Designing a minibinder against a PaaI family thioesterase from Pseudomonadota

Target sequence: MNAPALKEPAQGATTAVIPEGFVQVRDEPFMETVGSLYVRQNKEGTWDLGFLALPRHANRFGTVHGGMLATLVDYAVGLNLLGTGAPEMRLGTVSLNIDFISAGFLGEWLQIKVQIDKGHGRLRFCSCAMHGGGNRLVLKASGVFSATNF

Starting binder, the first baseline: MSVEEKVKQVWSEVDEIMKKVGAEIEAREQQKKDEDGEEESDEESSSSEIESLNRLLALLLILKLFLRRLIIRLRQRRRR

In silico complex, binder last:
């Protein structure tokens, strides 16, 4: 059974298609207000996060708001870290360092790949990269998260 | 066994199933590589099976996220 796929943008625009294997996830109330999120496990065993940028995510210049991109980074890293501990483990963001390298564009599929650099103990360390169409690098980031009840 | 403990057991069983599904995907991808380069004429069906397993893996993750939230709420109720 297929839910209707994301509709293509206007004729003549670059069409973003959800890559094979991505499944929509509904996890927390805040992220539901953002838009549709998708997940797919990669060959390294981590979870890629996918997102289709929509007009409501634009900044005043018509590209994807940097805060929206940062929100996706924070969620993607947290999702991957939750898999490293007991179900009652809690995570808190301590820091995110993000280099915004190129713009994210509306109608574009944005995809984050996470690397867990240290996935145990009280402090967890991750890095990630986000790519857009044509495998264009949009950002690179690193993060530190605190874990309790692990 | 309390409800919280039963839900944790389900969480662990889902985790075990995810490992088996992951191993099955890996085995099917390796089998495709080990055959002398050419797949059967039914190549689309084989790719569809791997896609179905990847979708199952993601759905199992989603279930684990739900079970996690449930476990946390059940612990909070027991403290009252």
């Amino acid at each position: 059974m297929n839910a209707p796929a994301l509709k293509e943008p206007a004729q003549g625009a670059t069409t973003a298609v959800i890559p094979e294997g991505f499944v929509q996830v509904r996890d927390e109330p805040f992220m539901e207000t953002v838009g549709s999120l998708y997940v797919r496990q990669n060959k390294e065993g981590t979870w890629d996060l996918g997102f289709l940028a929509l007009p409501r995510h634009a900044n005043r210049f018509g590209t994807v708001h940097g805060g929206m991109l940062a929100t996706l980074v924070d969620y993607a890293v947290g999702l991957n870290l939750l898999g490293t501990g007991a179900p009652e483990m809690r995570l808190g963001t301590v820091s995110l360092n993000i280099d915004f390298i190129s713009a994210g564009f509306l109608g574009e599929w944005l995809q984050i790949k996470v690397q867990i650099d240290k996935g145990h103990g009280r402090l967890r360390f991750c890095s990630c990269a986000m790519h857009g169409g044509g495998n264009r690098l949009v950002l690179k980031a690193s993060g530190v998260f605190s874990a309790t009840n692990f | 066994m309390s409800v919280e403990e039963k839900v944790k057991q389900v969480w662990s069983e889902v985790d075990e199933i995810m490992k088996k599904v992951g191993a099955e995907i890996e085995a099917r991808e390796q089998q495709k590589k080990d055959e002398d380069g050419e797949e059967e004429s039914d190549e689309e069906s084989s790719s569809s099976e791997i896609e179905s397993l990847n979708r199952l893996l993601a759905l199992l993750l989603i279930l684990k996220l739900f079970l996690r939230r449930l476990i946390i709420r059940l612990r909070q109720r027991r403290r009252r």

All structures and binding effects described here come from computation, not from experiment.

1. Under the Leu61Ala and Arg68Gln variant, interaction with the target is predicted to be strongly disfavoured. In the binder's second helix, Leu61 rests against target Val39, Trp47 and Leu79, whereas alanine reaches only Trp47. Gln68 keeps arginine's backbone hydrogen bonds but loses target Leu82. Reduced hydrophobic contact is a plausible cause, and the baseline stays.

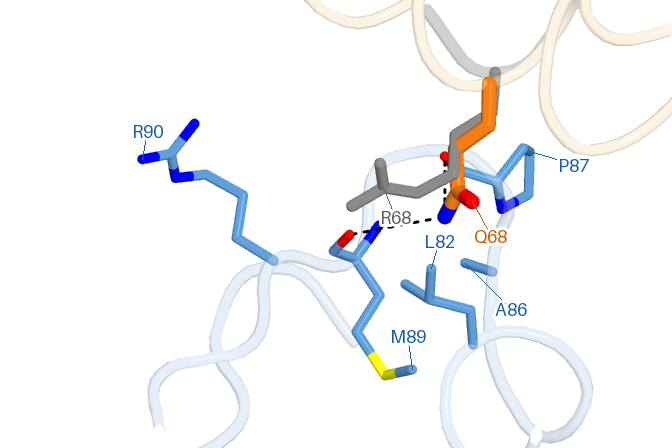
Arg68Gln near target Leu82, Pro87 and Met89, with the old side chain gray, the new one orange and target residues blue. Here and below, any dashes link polar atoms that lie close in one sampled model; the description keeps to bonds found in a majority of the models.

2. For Ala58Gly with Ile62Leu, predicted binding is steady. Glycine gives up most of alanine's contact with target Val23, while Leu62 adds Val23 to its contact with target Val25. These small changes in the second helix may offset each other. Neither is kept.

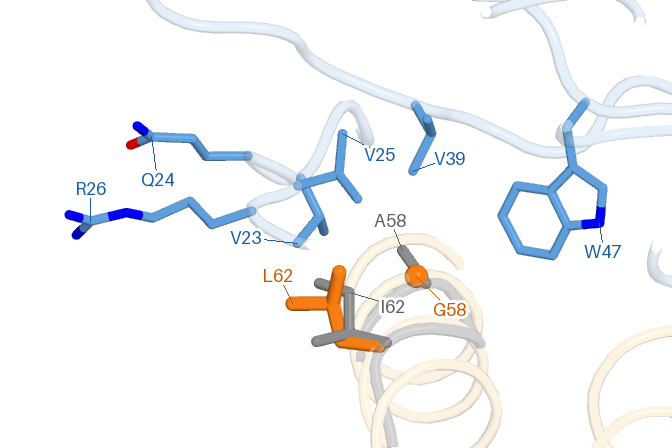
Ile62Leu and Ala58Gly near target Val23, Val25 and Trp47.

3. Glu29Leu with Leu61Ile makes predicted binding much weaker. Position 29, in the first helix, loses only a faint contact with target Lys43. Ile61 retains target Trp47 but loses Val39 and Leu79. Isoleucine branches closer to the backbone than leucine, so shape probably matters here as well as hydrophobicity. The baseline stays.

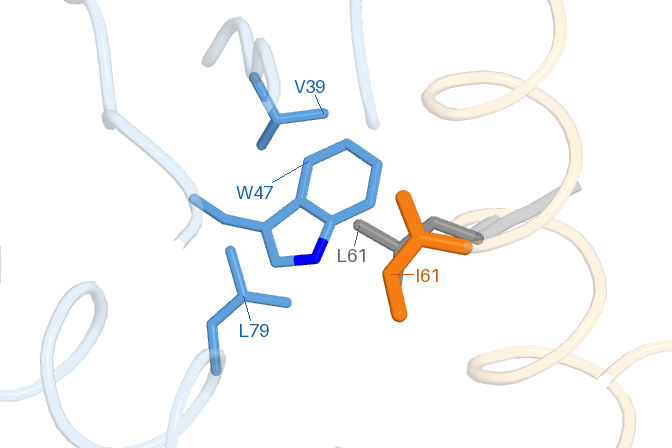
Leu61Ile near target Val39, Trp47 and Leu79.

4. Asn54Asp with Leu65Phe seems, in the model, to hurt binding badly, and no reliable complex emerges. In the baseline, Asn54 grazes target Gly21, and Leu65 lies against target Asp27 and Leu79. The ring may be too bulky or the added charge unwelcome, but there are no dependable contacts to judge from. Both are dropped.

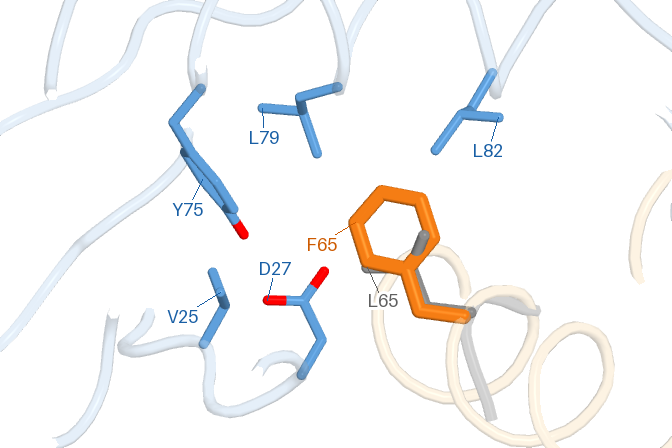
Leu65Phe near target Asp27, Leu79 and Leu82.

5. Once Ser47Arg and Ile72Asp are made, the predicted interaction is preserved as in the baseline. Arg47 only brushes target Glu20, and Asp72 loses isoleucine's faint contacts with target Pro87, Glu88 and Arg90. Both positions appear peripheral, and neither replacement is kept.

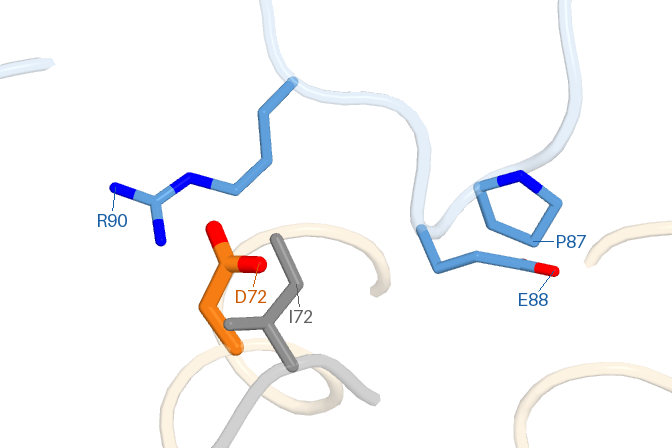
Ile72Asp near target Pro87, Glu88 and Arg90.

6. For Gln31Glu with Ile72Leu, the computed call on binding is neutral. Position 31 has no lasting target contact before or after. Leu72 settles against target Glu88, which isoleucine only grazes, but this brings no evident gain. The baseline stays.

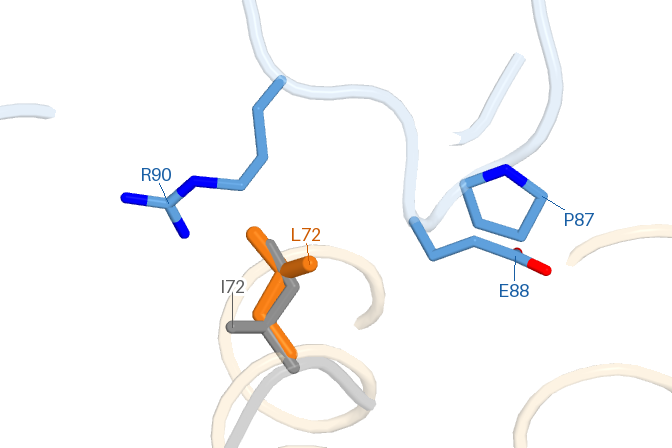
Ile72Leu near target Pro87, Glu88 and Arg90.

7. Under the Glu51Thr and Ile72Leu variant, interaction is predicted to be favoured. Binder Glu51 places a negative charge beside target Glu20. Threonine removes that repulsion and forms a hydrogen bond to Glu20, while Leu72 again meets target Glu88. Since Ile72Leu brings no gain in variant 6, Thr51 is the likelier cause. Both enter the new baseline.

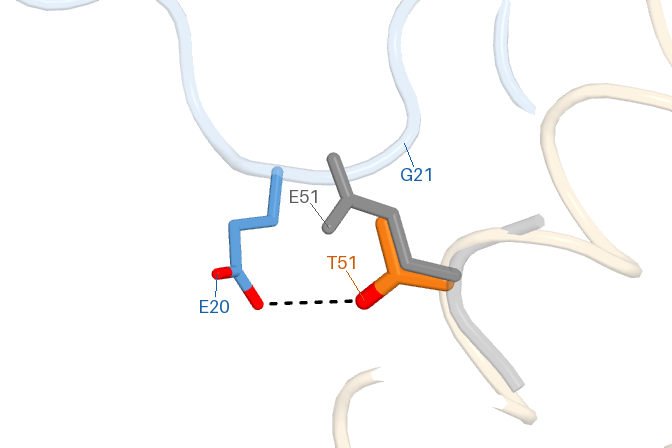
Glu51Thr near target Glu20 and Gly21.

8. For Ala58Met with Leu65Arg, predicted binding is far lower, with no trustworthy placement of the binder. Baseline Ala58 sits against target Val23 and Trp47, where methionine may not fit. Arg65 would bring a charge to hydrophobic target Leu79, despite the nearby Asp27. Either could be responsible, and both are dropped.

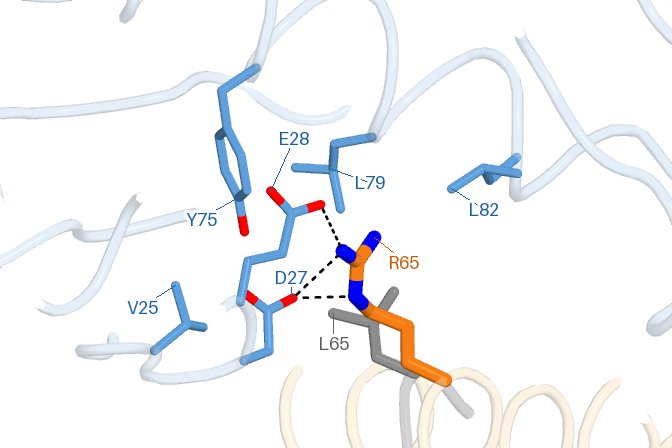
Leu65Arg near target Asp27, Leu79 and Leu82.

9. Lys8Arg with Leu61Ser makes predicted binding much weaker, and the binder's position becomes uncertain. Arginine could in principle keep the salt bridge from Lys8, in the first helix, to target Glu88. Small, polar serine is the stronger suspect, being a poor partner for target Val39, Trp47 and Leu79. The baseline stays.

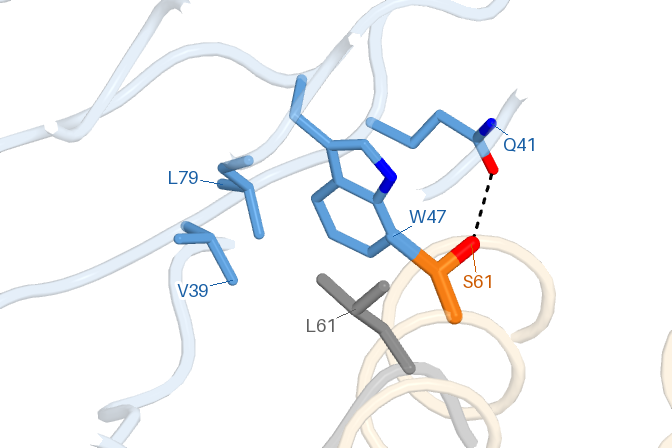
Leu61Ser near target Val39, Trp47 and Leu79.

10. Asn54Gln with Leu61Phe seems to help predicted binding. Gln54, like asparagine, only skims the target. Phe61 holds target Trp47 and Leu79 but gives up Val39, which binder Ile62 now contacts along with Val23. Binder Arg68 gains a hydrogen bond to the backbone of target Leu82. The aromatic ring plausibly fills this hydrophobic site better, though its effect is not isolated. Both replacements join the baseline.

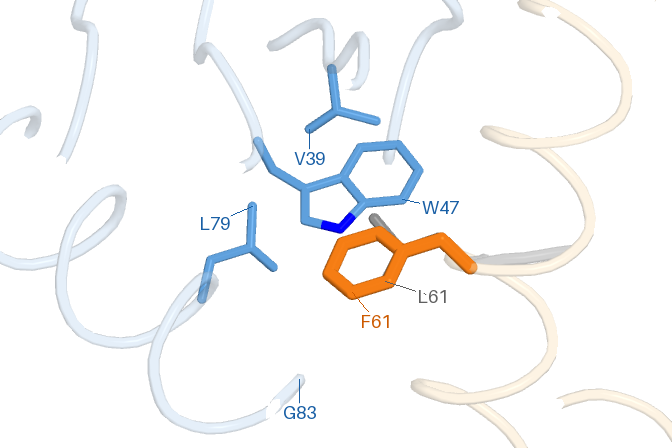
Leu61Phe near target Val39, Trp47 and Leu79.

11. Once Gly22Ala and Arg68Gln are made, the predicted interaction is essentially preserved. Ala22 adds a faint contact with target Gln41. Arg68 hydrogen bonds to the backbone of target Leu82, Ala86, Pro87 and Met89; glutamine keeps only the Leu82 bond, while still touching Pro87. This tolerance suggests that Leu61Ala is the main problem in variant 1, although the baseline differs. Neither is kept.

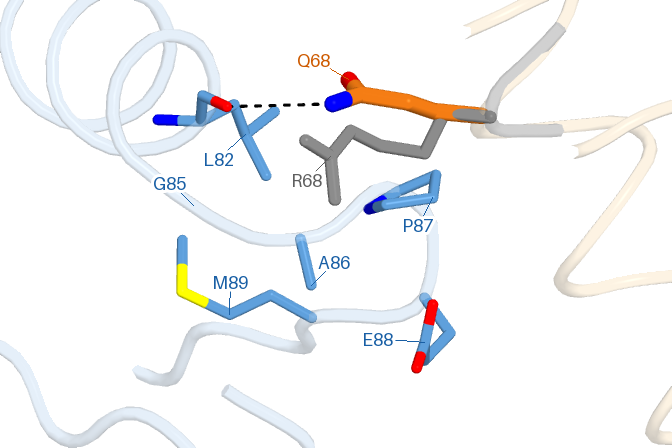
Arg68Gln near target Leu82, Ala86, Pro87 and Met89.

12. For Glu43Val with Arg75Lys, the computed call is neutral. Binder position 43 stays clear of the target. Lys75, near the end of the second helix, still touches target Glu88 but loses arginine's salt bridge, and binder Glu4 comes near that same negative charge. Exposed salt bridges often contribute little, which may explain the result. The baseline stays.

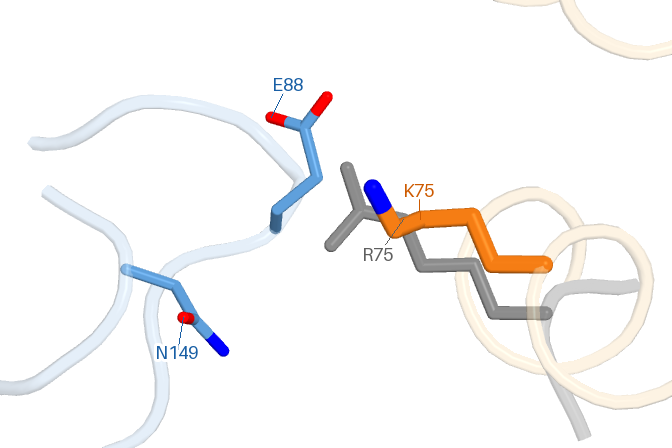
Arg75Lys near target Glu88 and Asn149.

13. Under the Ile71Val and Arg75Lys variant, interaction is predicted to be largely unaffected. Valine is shorter than isoleucine yet still reaches target Pro87, so the extra carbon seems dispensable. Lys75 again touches target Glu88 without a salt bridge. Neither is kept.

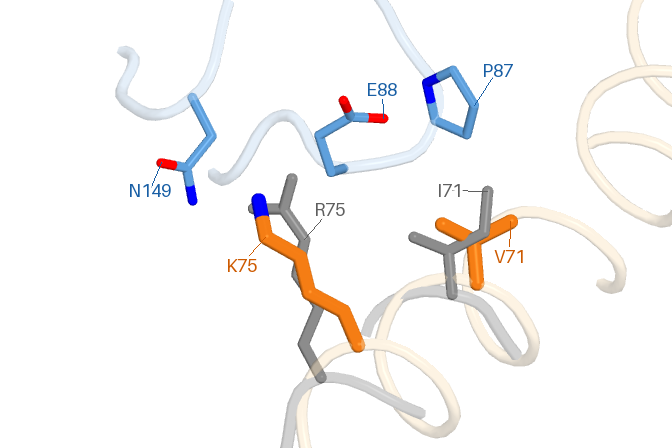
Ile71Val and Arg75Lys near target Pro87 and Glu88.

14. For Gly22Ala with Arg75Lys, predicted binding is steady. Ala22 grazes target Gln41, and the salt bridge to target Glu88 is lost. With the same result in different pairings, that bridge appears optional. The baseline stays.

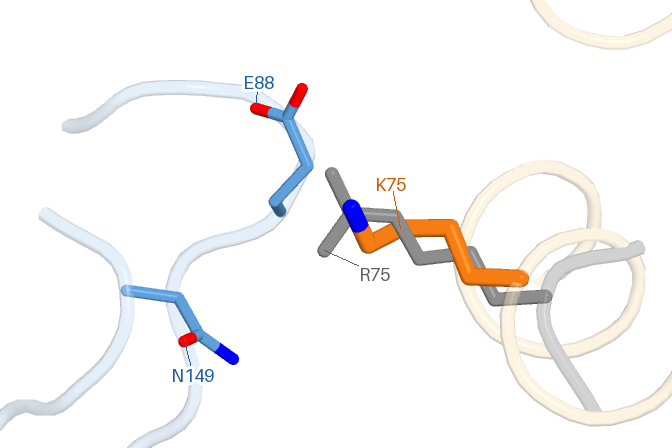
Arg75Lys beside target Glu88 and Asn149.

15. Ala58Gly with Leu72Ile makes predicted binding hardly different. Gly58 loosens the contact with target Val23, while Ile72 still meets target Glu88. Binder Ile62 loses target Val23 and Val39, and binder Met18 gains target Trp47. Reverting position 72 at no evident cost further points to Thr51 in variant 7. Neither is kept.

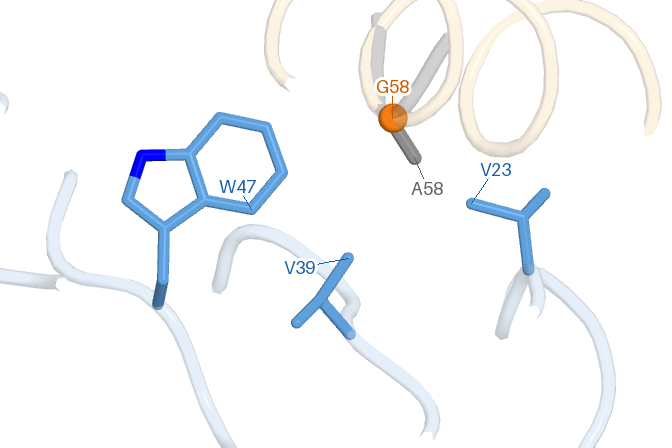
Ala58Gly near target Val23, Val39 and Trp47.

16. Leu57Met with Arg68Met seems binding-neutral in the model. Met57 keeps leucine's contacts with target Gln41 and Trp47. Met68 loses arginine's hydrogen bonds but still lies against target Leu82 and Pro87, suggesting that a flexible nonpolar chain can serve here. A salt bridge gained between binder Arg69 and target Asp27 may also compensate. The baseline stays.

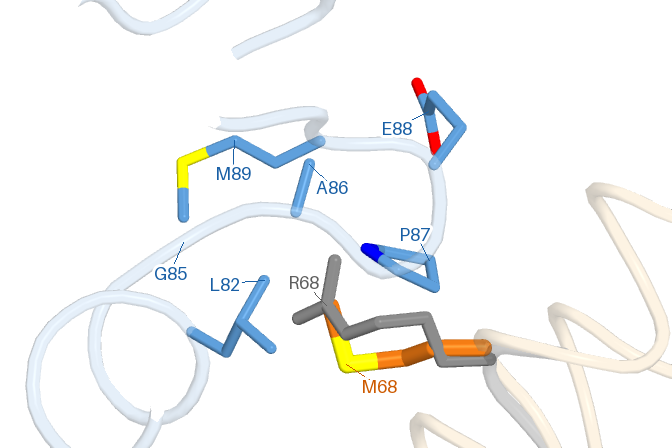
Arg68Met near target Leu82, Pro87 and Met89.

17. Once Leu65Gln and Arg68Lys are made, the predicted interaction is undermined. Lys68 retains most of arginine's contacts, losing the backbone bond to target Leu82. Gln65 loses target Asp27 and sets a polar amide against target Leu79. Given the tolerance seen at position 68, the loss of Leu65 is the likelier cause. Both are dropped.

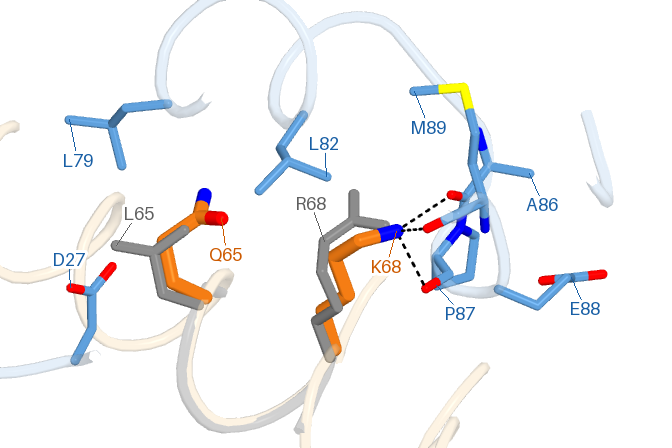
Arg68Lys and Leu65Gln near target Asp27, Leu79, Leu82 and Pro87.

18. For Trp11Met with Arg68Phe, the computed call is strongly unfavourable. Met11, in the first helix, still touches target Pro87. Phe68 contacts target Leu82 and Pro87 without arginine's hydrogen bonds, but so does the tolerated Met68, so contacts alone do not explain the drop. Losing tryptophan's broad face or adding a rigid ring at 68 may be responsible. The baseline stays.

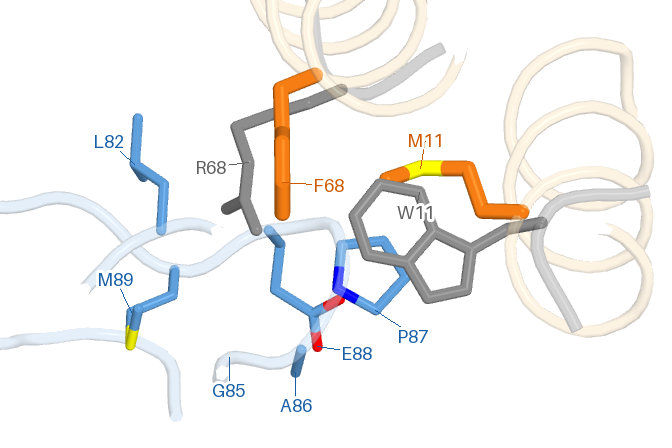
Arg68Phe and Trp11Met near target Leu82, Pro87 and Met89.

19. Under the Leu57Phe and Ile62Met variant, interaction is predicted to be strongly disfavoured. Phe57 keeps target Gln41 and Trp47. Met62 keeps target Val23 and Val25 but trades Val39 for Gln24. Crowding at 57 or poorer coverage of Val39 could contribute, though variant 15 tolerates losing the Val39 contact, and these modest shifts hardly explain so large a fall. Both are dropped.

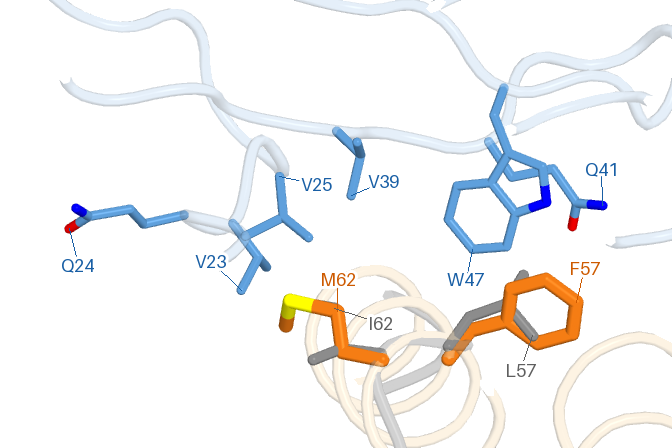
Ile62Met and Leu57Phe near target Val23, Val25, Val39 and Trp47.

The best design overall is variant 10, which carries Glu51Thr, Asn54Gln, Leu61Phe and Ile72Leu. It is predicted to bind better than the start, with a confidently modelled interface.

Final sequence: MSVEEKVKQVWSEVDEIMKKVGAEIEAREQQKKDEDGEEESDEESSSSEITSLQRLLALLFILKLFLRRLILRLRQRRRR

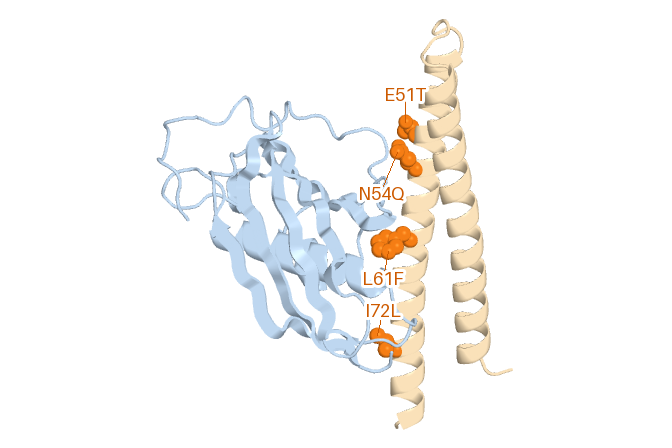
The final complex, with the target pale blue, the binder pale orange and side chains that differ from the start as orange spheres.

For this target, the predictions favour a helix that covers the hydrophobic surface of Val23, Val25, Val39, Trp47 and Leu79. Binder position 61 appears to need a large nonpolar side chain reaching both target Trp47 and Leu79: phenylalanine or leucine, rather than alanine, serine or isoleucine. Around it, the predictions favour leucine at 65, leucine or methionine at 57, a small residue at 58, and isoleucine or leucine at 62. Variants with aromatic or polar residues at 65, Met58, or Phe57 with Met62 fare poorly.

At the edges, the predictions favour a neutral hydrogen bond donor such as threonine at binder position 51, avoiding a negative charge beside target Glu20. Against the target's Pro87 loop, they favour keeping binder Trp11 and a flexible side chain at 68, such as arginine, glutamine or methionine. Binder positions 71, 72 and 75 tolerate the replacements tried. Because every variant pairs two replacements, these preferences for individual positions remain inferences.